User: The target is Glyoxalase domain-containing protein 5. Where does this antibody Fv sit on it?

Target sequence: MIKRLDHLVLTVRDVQATCAFYTRYLQMELITFKGDRKALKFGQQKINLHQYGNEFEPKAHHPTPGSGDLCFITSEPIKLIQTRLESKGIRLEEGPVQRTGANGPILSIYFRDPDGNLLELSNEL

Starting Fv: VH: QITLKESGPTLVKPTQTLTLTCTVSGFSLNNVFINWIRQPPGKALEWLGVILFEEFNYYNAAFMSRLTITKDNSKNQVVLTMNNMDPVDTATYYCARGGPFGSSSPLKYWGQGTLVTVSS VL: DIQMTQSPSSLSASVGDRVTITCKASQDIKFLLAWYQQKPGKAPKLLIYDASKRQTGVPDRFSGSGYGTDFTFTISSLQPEDIATYFCQQYKSRTYTFGQGTKLEIK

Predicted structure:
Amino acid sequence: MIKRLDHLVLTVRDVQATCAFYTRYLQMELITFKGDRKALKFGQQKINLHQYGNEFEPKAHHPTPGSGDLCFITSEPIKLIQTRLESKGIRLEEGPVQRTGANGPILSIYFRDPDGNLLELSNEL
Amino acid sequence: QITLKESGPTLVKPTQTLTLTCTVSGFSLNNVFINWIRQPPGKALEWLGVILFEEFNYYNAAFMSRLTITKDNSKNQVVLTMNNMDPVDTATYYCARGGPFGSSSPLKYWGQGTLVTVSS
Amino acid sequence: DIQMTQSPSSLSASVGDRVTITCKASQDIKFLLAWYQQKPGKAPKLLIYDASKRQTGVPDRFSGSGYGTDFTFTISSLQPEDIATYFCQQYKSRTYTFGQGTKLEIK
């Protein structure tokens, strides 16, 4: 029945800061739709952004900045990504470390976005 | 332990340029908003500006023509530069960050403040 | 800019009294308002954020309420160590603005 996650919504304290972070460090594509709504596209998915305190309806019952805990699969080697992120001043919270992914073991690094959402980037092993 | 500390205190003459350094410890600067705020004696706080990373910052329009905020992650420092100082710019200057994880506001962590006096 | 107006500018009360301070925004700021305590010579201390949420470690006697333009800060039972200036801050707009403060004294 369900094929894939089409999109999720993050509620963020500053939409423009989130856009700048995800395009700069995660190389996601910024999309503007329905006037000035913002989304971040990657692969066949997107992340829609709601401004905390001014969310679009319908919305989550408790839209909460920093509540996200997201894992992204990438084909780029995690060590290269780690080196690039660290050269730009990102401090990893953990990794590289092996974890259990949906399709088998993954090698992961962890860091935070501007709202404190936990971001995991992983290679499938 | 998260700490912030402003350089100073500083005495400057009118028309001179103020440079203040905020030195931080206990966290990485690179994805954390750092604000500068000032408080003239006996007056309300005034927000001056904020920086997230080198190319992403905002300034209060009232000050933006003479204000620059920069970040040096390798030194754990954020630098405020304000040109053409005037006696009305005499104030205690603070650097501050939000929480959790350094959001832009509200401001949970403050430096102790530094007095800047502008007089002939 | 969104202007923040506090009332009263000063207040004198006895230990154990309920103290109320108000803050009015010139435009709708939803719940995006914080309350700070500042003692002489010290940096401000965050007490309340998002209009009504108490910061970790802040005693239960401090509370906040409001939405839109009218906000209230309350100390339910004033303690001697609560002598300070209290002020609000809006963060709805990118240009943060602060109330002028309320100086609280103990009789």
């Amino acid at each position: 029945m369900i094929k894939r996650l089409d999109h999720l919504v993050l509620t963020v304290r500053d939409v423009q800061a989130t856009c700048a972070f995800y395009t700069r460090y995660l190389q996601m594509e910024l999309i503007t739709f329905k006037g000035d709504r913002k989304a971040l596209k990657f692969g066949q998915q997107k992340i829609n952004l709601h401004q905390y305190g001014n969310e679009f309806e319908p919305k989550a019952h408790h839209p909460t900045p920093g509540s996200g805990d997201l894992c992204f699969i990438t084909s780029e080697p995690i060590k290269l990504i780690q080196t690039r992120l660290e050269s730009k001043g990102i401090r990893l919270e953990e990794g590289p470390v092996q974890r259990t992914g949906a399709n088998g073991p993954i090698l992961s690094i962890y860091f935070r976005d501007p709202d404190g959402n936990l971001l995991e980037l992983s290679n499938e092993l | 332990q998260i700490t912030l500390k402003e350089s100073g205190p500083t005495l400057v003459k009118p028309t001179q340029t103020l440079t203040l350094t905020c030195t931080v410890s206990g966290f990485s600067l690179n994805n954390v908003f750092i604000n500068w705020i000032r408080q003239p004696p006996g007056k309300a706080l005034e927000w001056l500006g904020v920086i997230l990373f080198e190319e992403f910052n905002y300034y209060n329009a009232a000050f933006m023509s003479r204000l620059t905020i920069t970040k040096d992650n390798s030194k754990n420092q954020v630098v405020l530069t304000m040109n053409n100082m005037d006696p009305v710019d005499t104030a205690t200057y603070y650097c501050a960050r939000g929480g959790p994880f350094g959001s832009s506001s509200p401001l949970k962590y403050w430096g102790q403040g530094t007095l800047v006096t502008v007089s002939s | 800019d969104i202007q923040m107006t506090q009332s009263p500018s000063s207040l004198s009360a006895s230990v154990g009294d309920r103290v109320t301070i108000t803050c009015k925004a010139s435009q709708d700021i939803k719940f995006l308002l914080a309350w700070y305590q500042q003692k002489p010579g010290k940096a401000p201390k965050l007490l309340i954020y998002d209009a009504s949420k108490r910061q970790t470690g802040v005693p239960d006697r401090f509370s906040g309420s409001g939405y839109g333009t009218d906000f209230t800060f309350t100390i339910s039972s004033l303690q001697p160590e609560d002598i300070a200036t209290y002020f609000c801050q809006q963060y709805k707009s990118r240009t943060y603005t602060f109330g002028q403060g309320t100086k609280l004294e103990i009789k």

Expert: The modelled site includes a helical face made of target Q16, A17, A20, F21, R24 and Y25. Around it lie target R13 and D14 and the mostly loop stretches Q51–N54, G89–R91 and R112–G116. Binder residues carry a VH or VL label, and numbering runs sequentially along each chain. Every structure and effect on binding here is a computed prediction, not a measurement.

User: The starting Fv is the current lead. What does VL K30→G do in the first trial?

Expert: Predicted affinity is far lower. VL K30, in CDR-L1, only grazes target G53 and N54, yet the glycine variant cannot be placed reliably on the target. Such light contacts do not explain the loss, though glycine may loosen the loop.

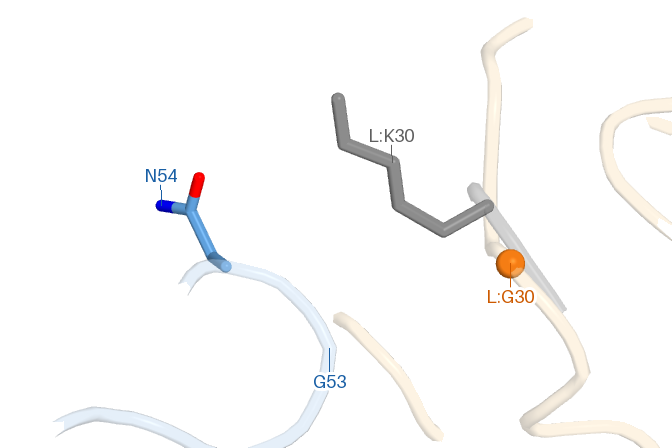
VL K30→G near target G53 and N54, with the old side chain gray, the new one orange and target residues blue. These views use one predicted model apiece and draw its polar contacts as dashes; the description keeps to bonds found in a majority of the models.

User: What about VH F56→D with VL Y91→K?

Expert: The pair scores far below the current lead. VH F56 in CDR-H2 rests against target Q16, A17 and A20, while VL Y91 in CDR-L3 brushes target R13. The variant has no dependable pose. Aspartate probably suits the alanine patch poorly, and lysine may repel the arginine, but their effects cannot be separated.

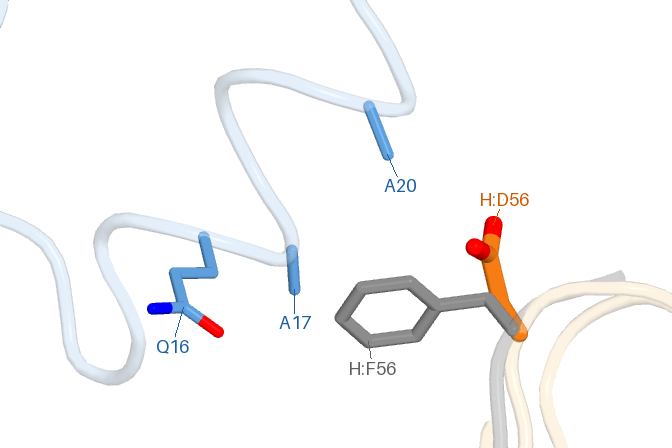
VH F56→D, laid onto the earlier design's pose, with target Q16, A17 and A20.

User: How do VH F53→L and VH Y58→L fare?

Expert: Together they are predicted to be severely damaging. In CDR-H2, VH F53 lies against target A20, R24 and Y25, and VH Y58 hydrogen-bonds to target Q16. Leucine offers neither a broad ring nor a hydroxyl, and either loss could be why no convincing complex emerges.

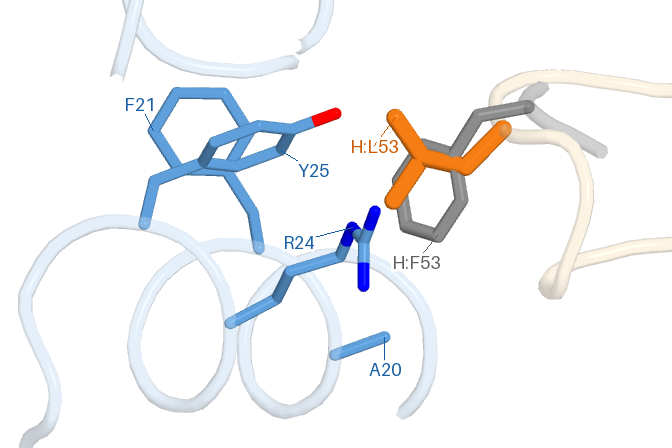
VH F53→L beside target A20, F21, R24 and Y25.

User: And VL R94→L on its own?

Expert: Predicted affinity is much lower, and the binding position becomes uncertain. VL R94 in CDR-L3 forms a salt bridge with target D14 and leans on target Q16. Leucine removes the charge and puts a hydrophobic group by a polar patch, a likely mismatch when nothing else compensates.

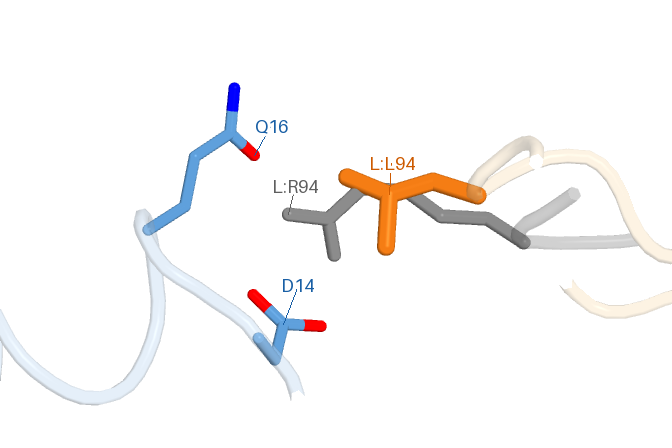
VL R94→L with target D14 and Q16.

User: What happens with VH F101→G and VH S103→A?

Expert: These CDR-H3 mutations are predicted to be tolerated, without displacing the current lead. VH F101 covers target R112, D115 and G116, whereas glycine makes a backbone-to-backbone hydrogen bond with target D115, which may offset the missing ring. VH S103 skims target R13 and P114, and alanine skims only the arginine. Elsewhere, VH L52 gains contact with target P114, and VH N30 meets target I90 but loses its bond to the target K88 backbone.

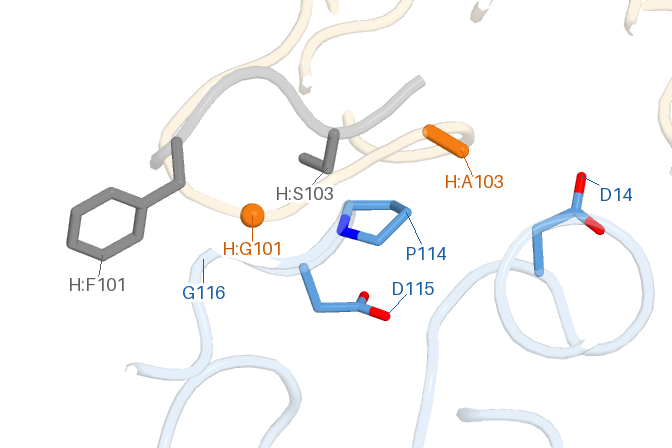
VH F101→G and VH S103→A with target D14, P114, D115 and G116, the old binder laid onto the new pose.

User: What does VH N30→D do?

Expert: It scores far below the current lead. VH N30 in CDR-H1 touches target G89 and hydrogen-bonds to the backbone of target K88. Aspartate is similar in size, but it cannot donate a side-chain hydrogen bond, and its charge may sit badly near backbone carbonyls. That could explain why the variant finds no settled pose.

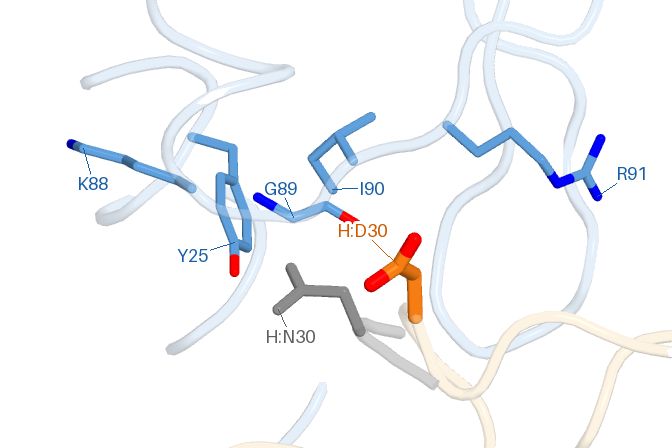
VH N30→D amid target Y25, K88, G89, I90 and R91.

User: How about VH F101→I with VL F31→L?

Expert: The combination is predicted to be very damaging, leaving no trustworthy placement. It removes the VH ring from target R112, D115 and G116, and the CDR-L1 ring from target Y52 and G53. Since a variant with glycine at VH 101 is tolerated, losing VL F31 may matter more, although branched isoleucine could itself fit poorly.

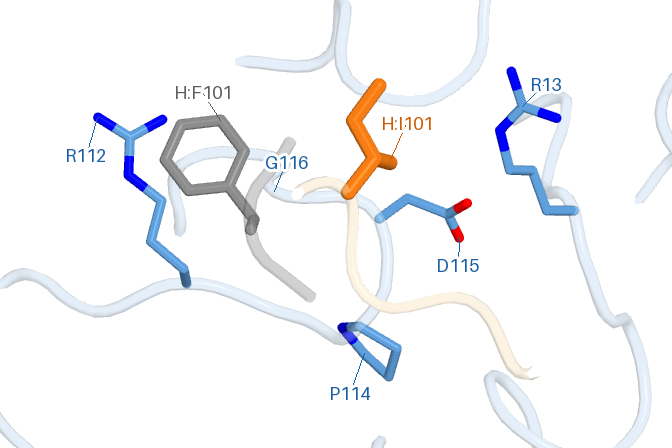
VH F101→I with target R13, R112, P114, D115 and G116.

User: What comes of VH P106→E?

Expert: Predicted affinity is about the same, so the current lead stays. The CDR-H3 proline hardly reaches target R13, while glutamate forms a salt bridge with it. The cost of stripping water from the charges, or of losing proline's rigidity, may cancel the attraction.

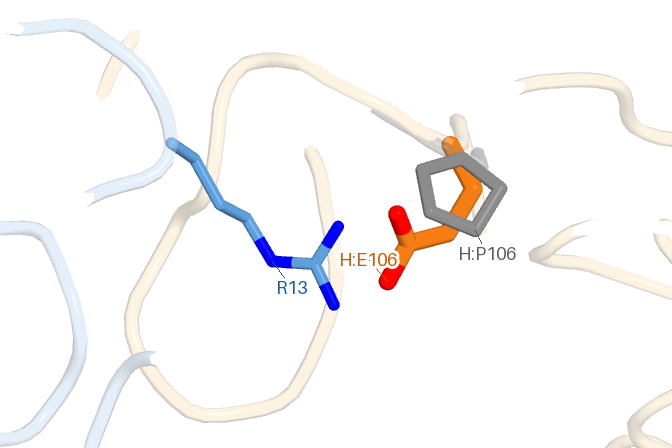
VH P106→E beside target R13.

User: And VH L52→W with VH F53→R?

Expert: This variant scores far below the current lead. Both positions in CDR-H2 face the helix, VH L52 at target A17 and VH F53 at target A20, R24 and Y25. No reliable pose shows the replacements' contacts. Tryptophan may be too bulky, and arginine may be repelled by target R24.

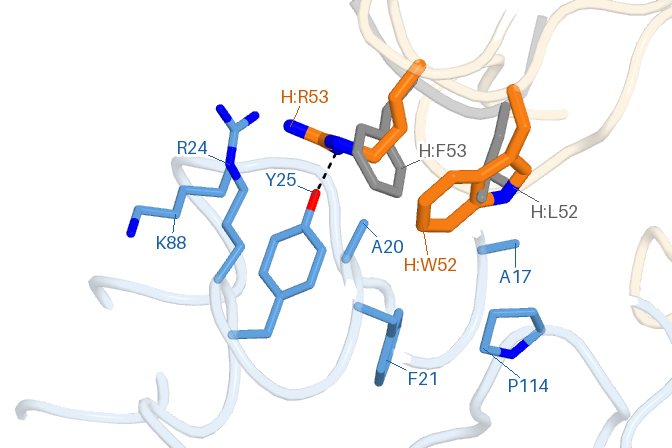
VH L52→W and VH F53→R with target A17, A20, F21, R24, Y25, K88 and P114.

User: What do VL D50→E and VL Y91→M change?

Expert: They score level with the current lead and are not kept. VL D50 in CDR-L2 has a salt bridge to target R13 and a hydrogen bond to target Y52. Glutamate keeps that bond and presses against the tyrosine, but loses the bridge. Methionine gives up the faint touch of VL Y91 on target R13. Other contacts come and go, with VL K30 settling against target G53 and VH F101 leaving target R112, so the exchanges seem to balance.

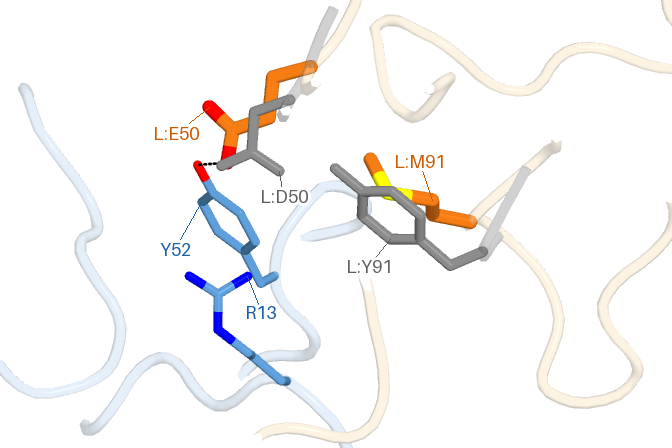
VL D50→E and VL Y91→M near target R13 and Y52.

User: What if VH L52→W comes with VL D50→W?

Expert: Predicted affinity is far lower, with no credible docking. One tryptophan replaces the leucine against target A17, and the other removes the aspartate's polar links to target R13 and Y52. Both variants with VH W52 fare badly, which suggests crowding at the helix, but neither isolates it.

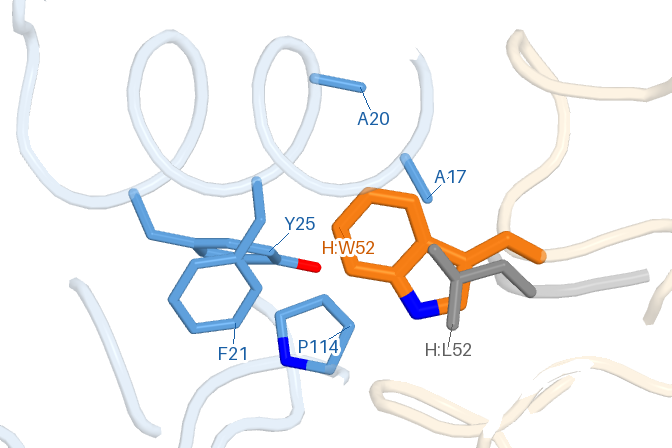
VH L52→W among target A17, A20, F21, Y25 and P114.

User: How do VH N30→T and VH F101→Y compare?

Expert: They score above the current lead, and this variant takes its place. Threonine retains contact with target G89 and hydrogen-bonds to that residue's backbone instead of target K88's. Unlike aspartate, it remains a neutral donor. Tyrosine still lies against target R112 and G116, leaves target D115, and adds a hydrogen bond to the arginine, as its hydroxyl allows. VH Y58 also gains a bond to target D14. Either mutation, or both, could supply the gain.

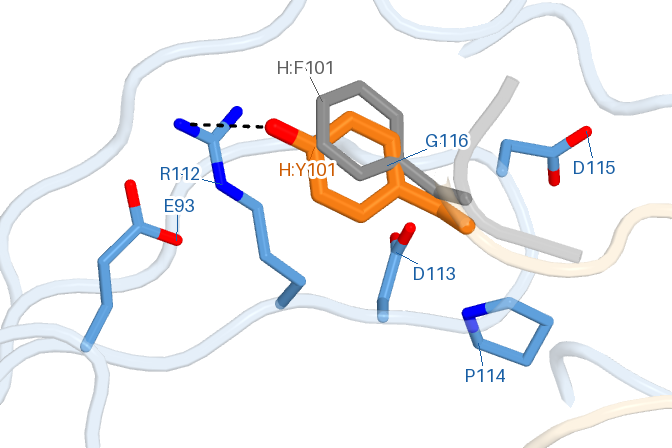
VH F101→Y with target E93, R112, D113, P114, D115 and G116.

User: What about VH S104→R with VL R94→N?

Expert: The pair is predicted to be advantageous and joins the current lead. VH S104 in CDR-H3 has no lasting target contact, but arginine there forms a salt bridge with target D14. VL R94 by now only leans on target Q16, and asparagine holds no contact. VH S105 gains a backbone hydrogen bond to target R13, while VL D50 loses its bridge to that residue. The contrast with VL R94→L may reflect asparagine's polarity, the new arginine, or the old one's already reduced role.

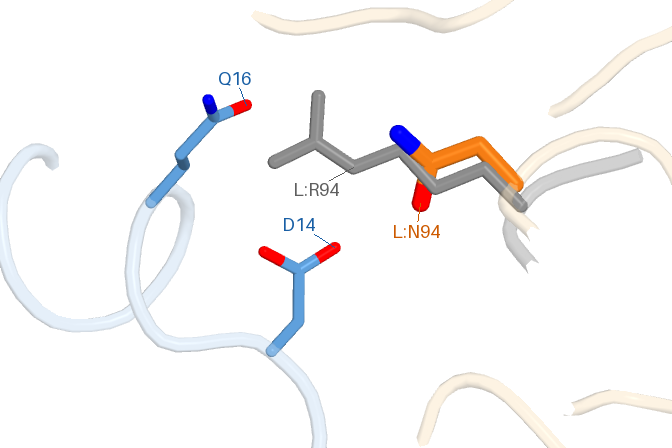
VL R94→N near target D14 and Q16.

User: What does VH F56→Q do?

Expert: Predicted affinity is much lower. The phenylalanine spans target Q16, A17 and A20, whereas glutamine reaches only A20. VH E55 loses its salt bridge to target R24, and VH S105 its bond to target R13. VH L52, F53 and Y58 pick up helix contacts, apparently too little to compensate. As with the aspartate variant, the result suggests that this patch prefers a broad nonpolar partner.

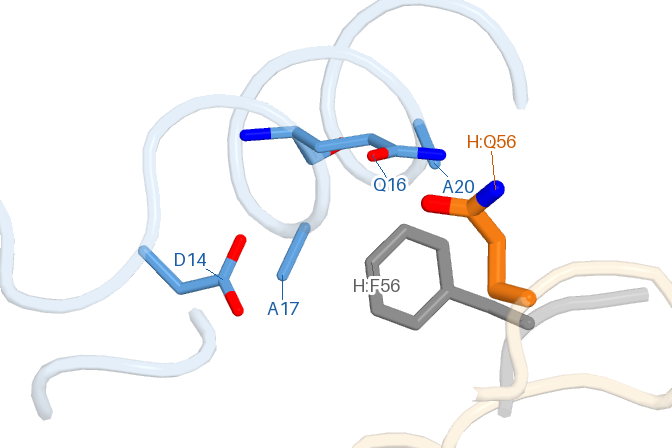
VH F56→Q with target D14, Q16, A17 and A20.

User: And VH N57→K?

Expert: It is predicted to be tolerated, scoring about the same, and is not carried forward. Neither side chain at this CDR-H2 position steadily engages the target, which probably explains the indifference. VH R104 gains some packing against target D14 without evident benefit.

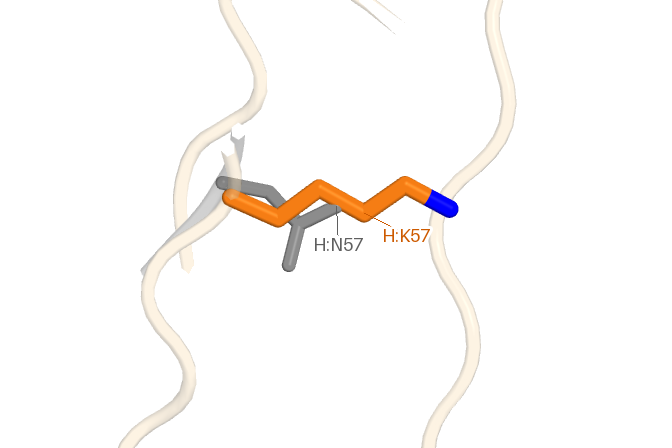
VH N57→K, with no target residue close enough to draw.

User: How does VH L52→Y with VH S105→R fare?

Expert: It scores far below the current lead. VH L52 now sits against target P114, and tyrosine does too. In CDR-H3, VH R105 loses the serine's backbone hydrogen bond to target R13 and lies against that residue, bringing positive charges together. Repulsion is a plausible cause, even though VL D50 regains its bridge to target R13, but the tyrosine's bulk may also contribute.

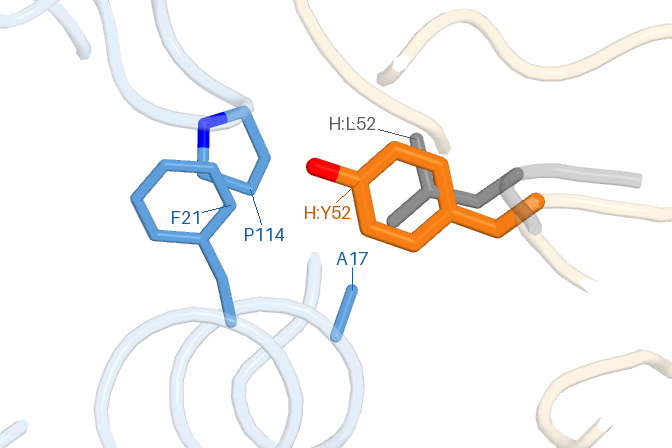
VH L52→Y beside target A17, F21 and P114.

User: What happens with VH S103→G?

Expert: Predicted affinity is higher, making this the current lead. Serine grazes target R13 and P114, and glycine only R13, so the gain likely comes from CDR-H3 bending differently. VH G102 gains a backbone-to-backbone hydrogen bond with target P114, VH R104 a backbone bond to target R13, and VH F53 contact with target F21. In exchange, VH R104 loses its bridge to target D14, VH S105 its bond to target R13, and VH Y101 its packing against target R112.

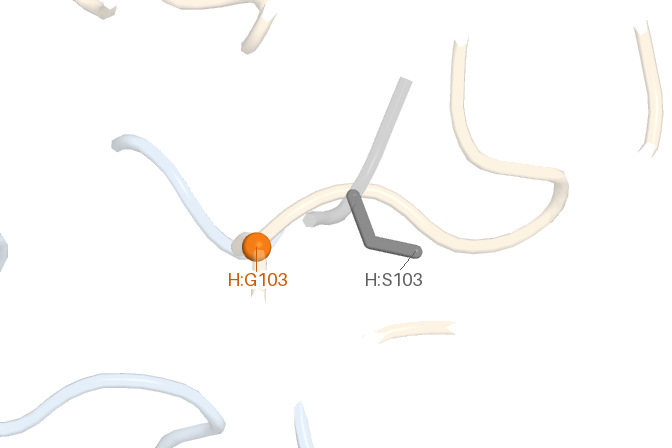
VH S103→G, the old binder laid onto the new pose, with no target residue close enough to draw.

User: Which design ranks highest overall?

Expert: The current lead, carrying VH N30→T, F101→Y, S103→G and S104→R with VL R94→N. It scores far above the start, and its interface is confidently predicted.

Final Fv: VH: QITLKESGPTLVKPTQTLTLTCTVSGFSLTNVFINWIRQPPGKALEWLGVILFEEFNYYNAAFMSRLTITKDNSKNQVVLTMNNMDPVDTATYYCARGGPYGGRSPLKYWGQGTLVTVSS VL: DIQMTQSPSSLSASVGDRVTITCKASQDIKFLLAWYQQKPGKAPKLLIYDASKRQTGVPDRFSGSGYGTDFTFTISSLQPEDIATYFCQQYKSNTYTFGQGTKLEIK

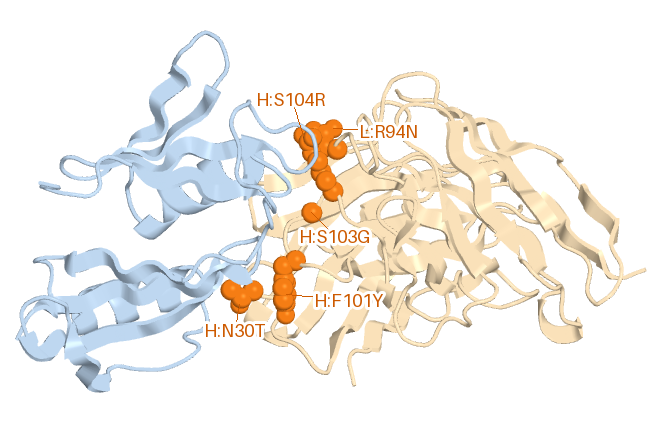
The whole final complex, with the target pale blue, the binder pale orange and side chains that differ from the start as orange spheres.

User: So what does this target want from a binder?

Expert: The predictions favor aromatic cover of the target helix, most clearly VH F56 over Q16, A17 and A20, and probably VH F53 over A20, F21, R24 and Y25. Polar partners flank it, with VH E55 at target R24 and VH Y58 at target D14 and Q16.

They also favor a neutral hydrogen-bond donor at VH 30 for the backbone around target G89, and glycine at VH 103, which seems to let the CDR-H3 backbone reach target R13 and P114. VH Y101 and R104 fit alongside, though neither is tested alone. VL F31, L32 and D50 surround target Y52. Individual salt bridges at target R13 and D14 appear dispensable.

The predictions argue against polar replacements for VH F56, aspartate at VH 30, glycine at VL 30 and, in the starting design, leucine at VL 94. On paired evidence only, they also discourage large aromatics at VH 52 and arginine at VH 53 or 105, next to the target's own arginines.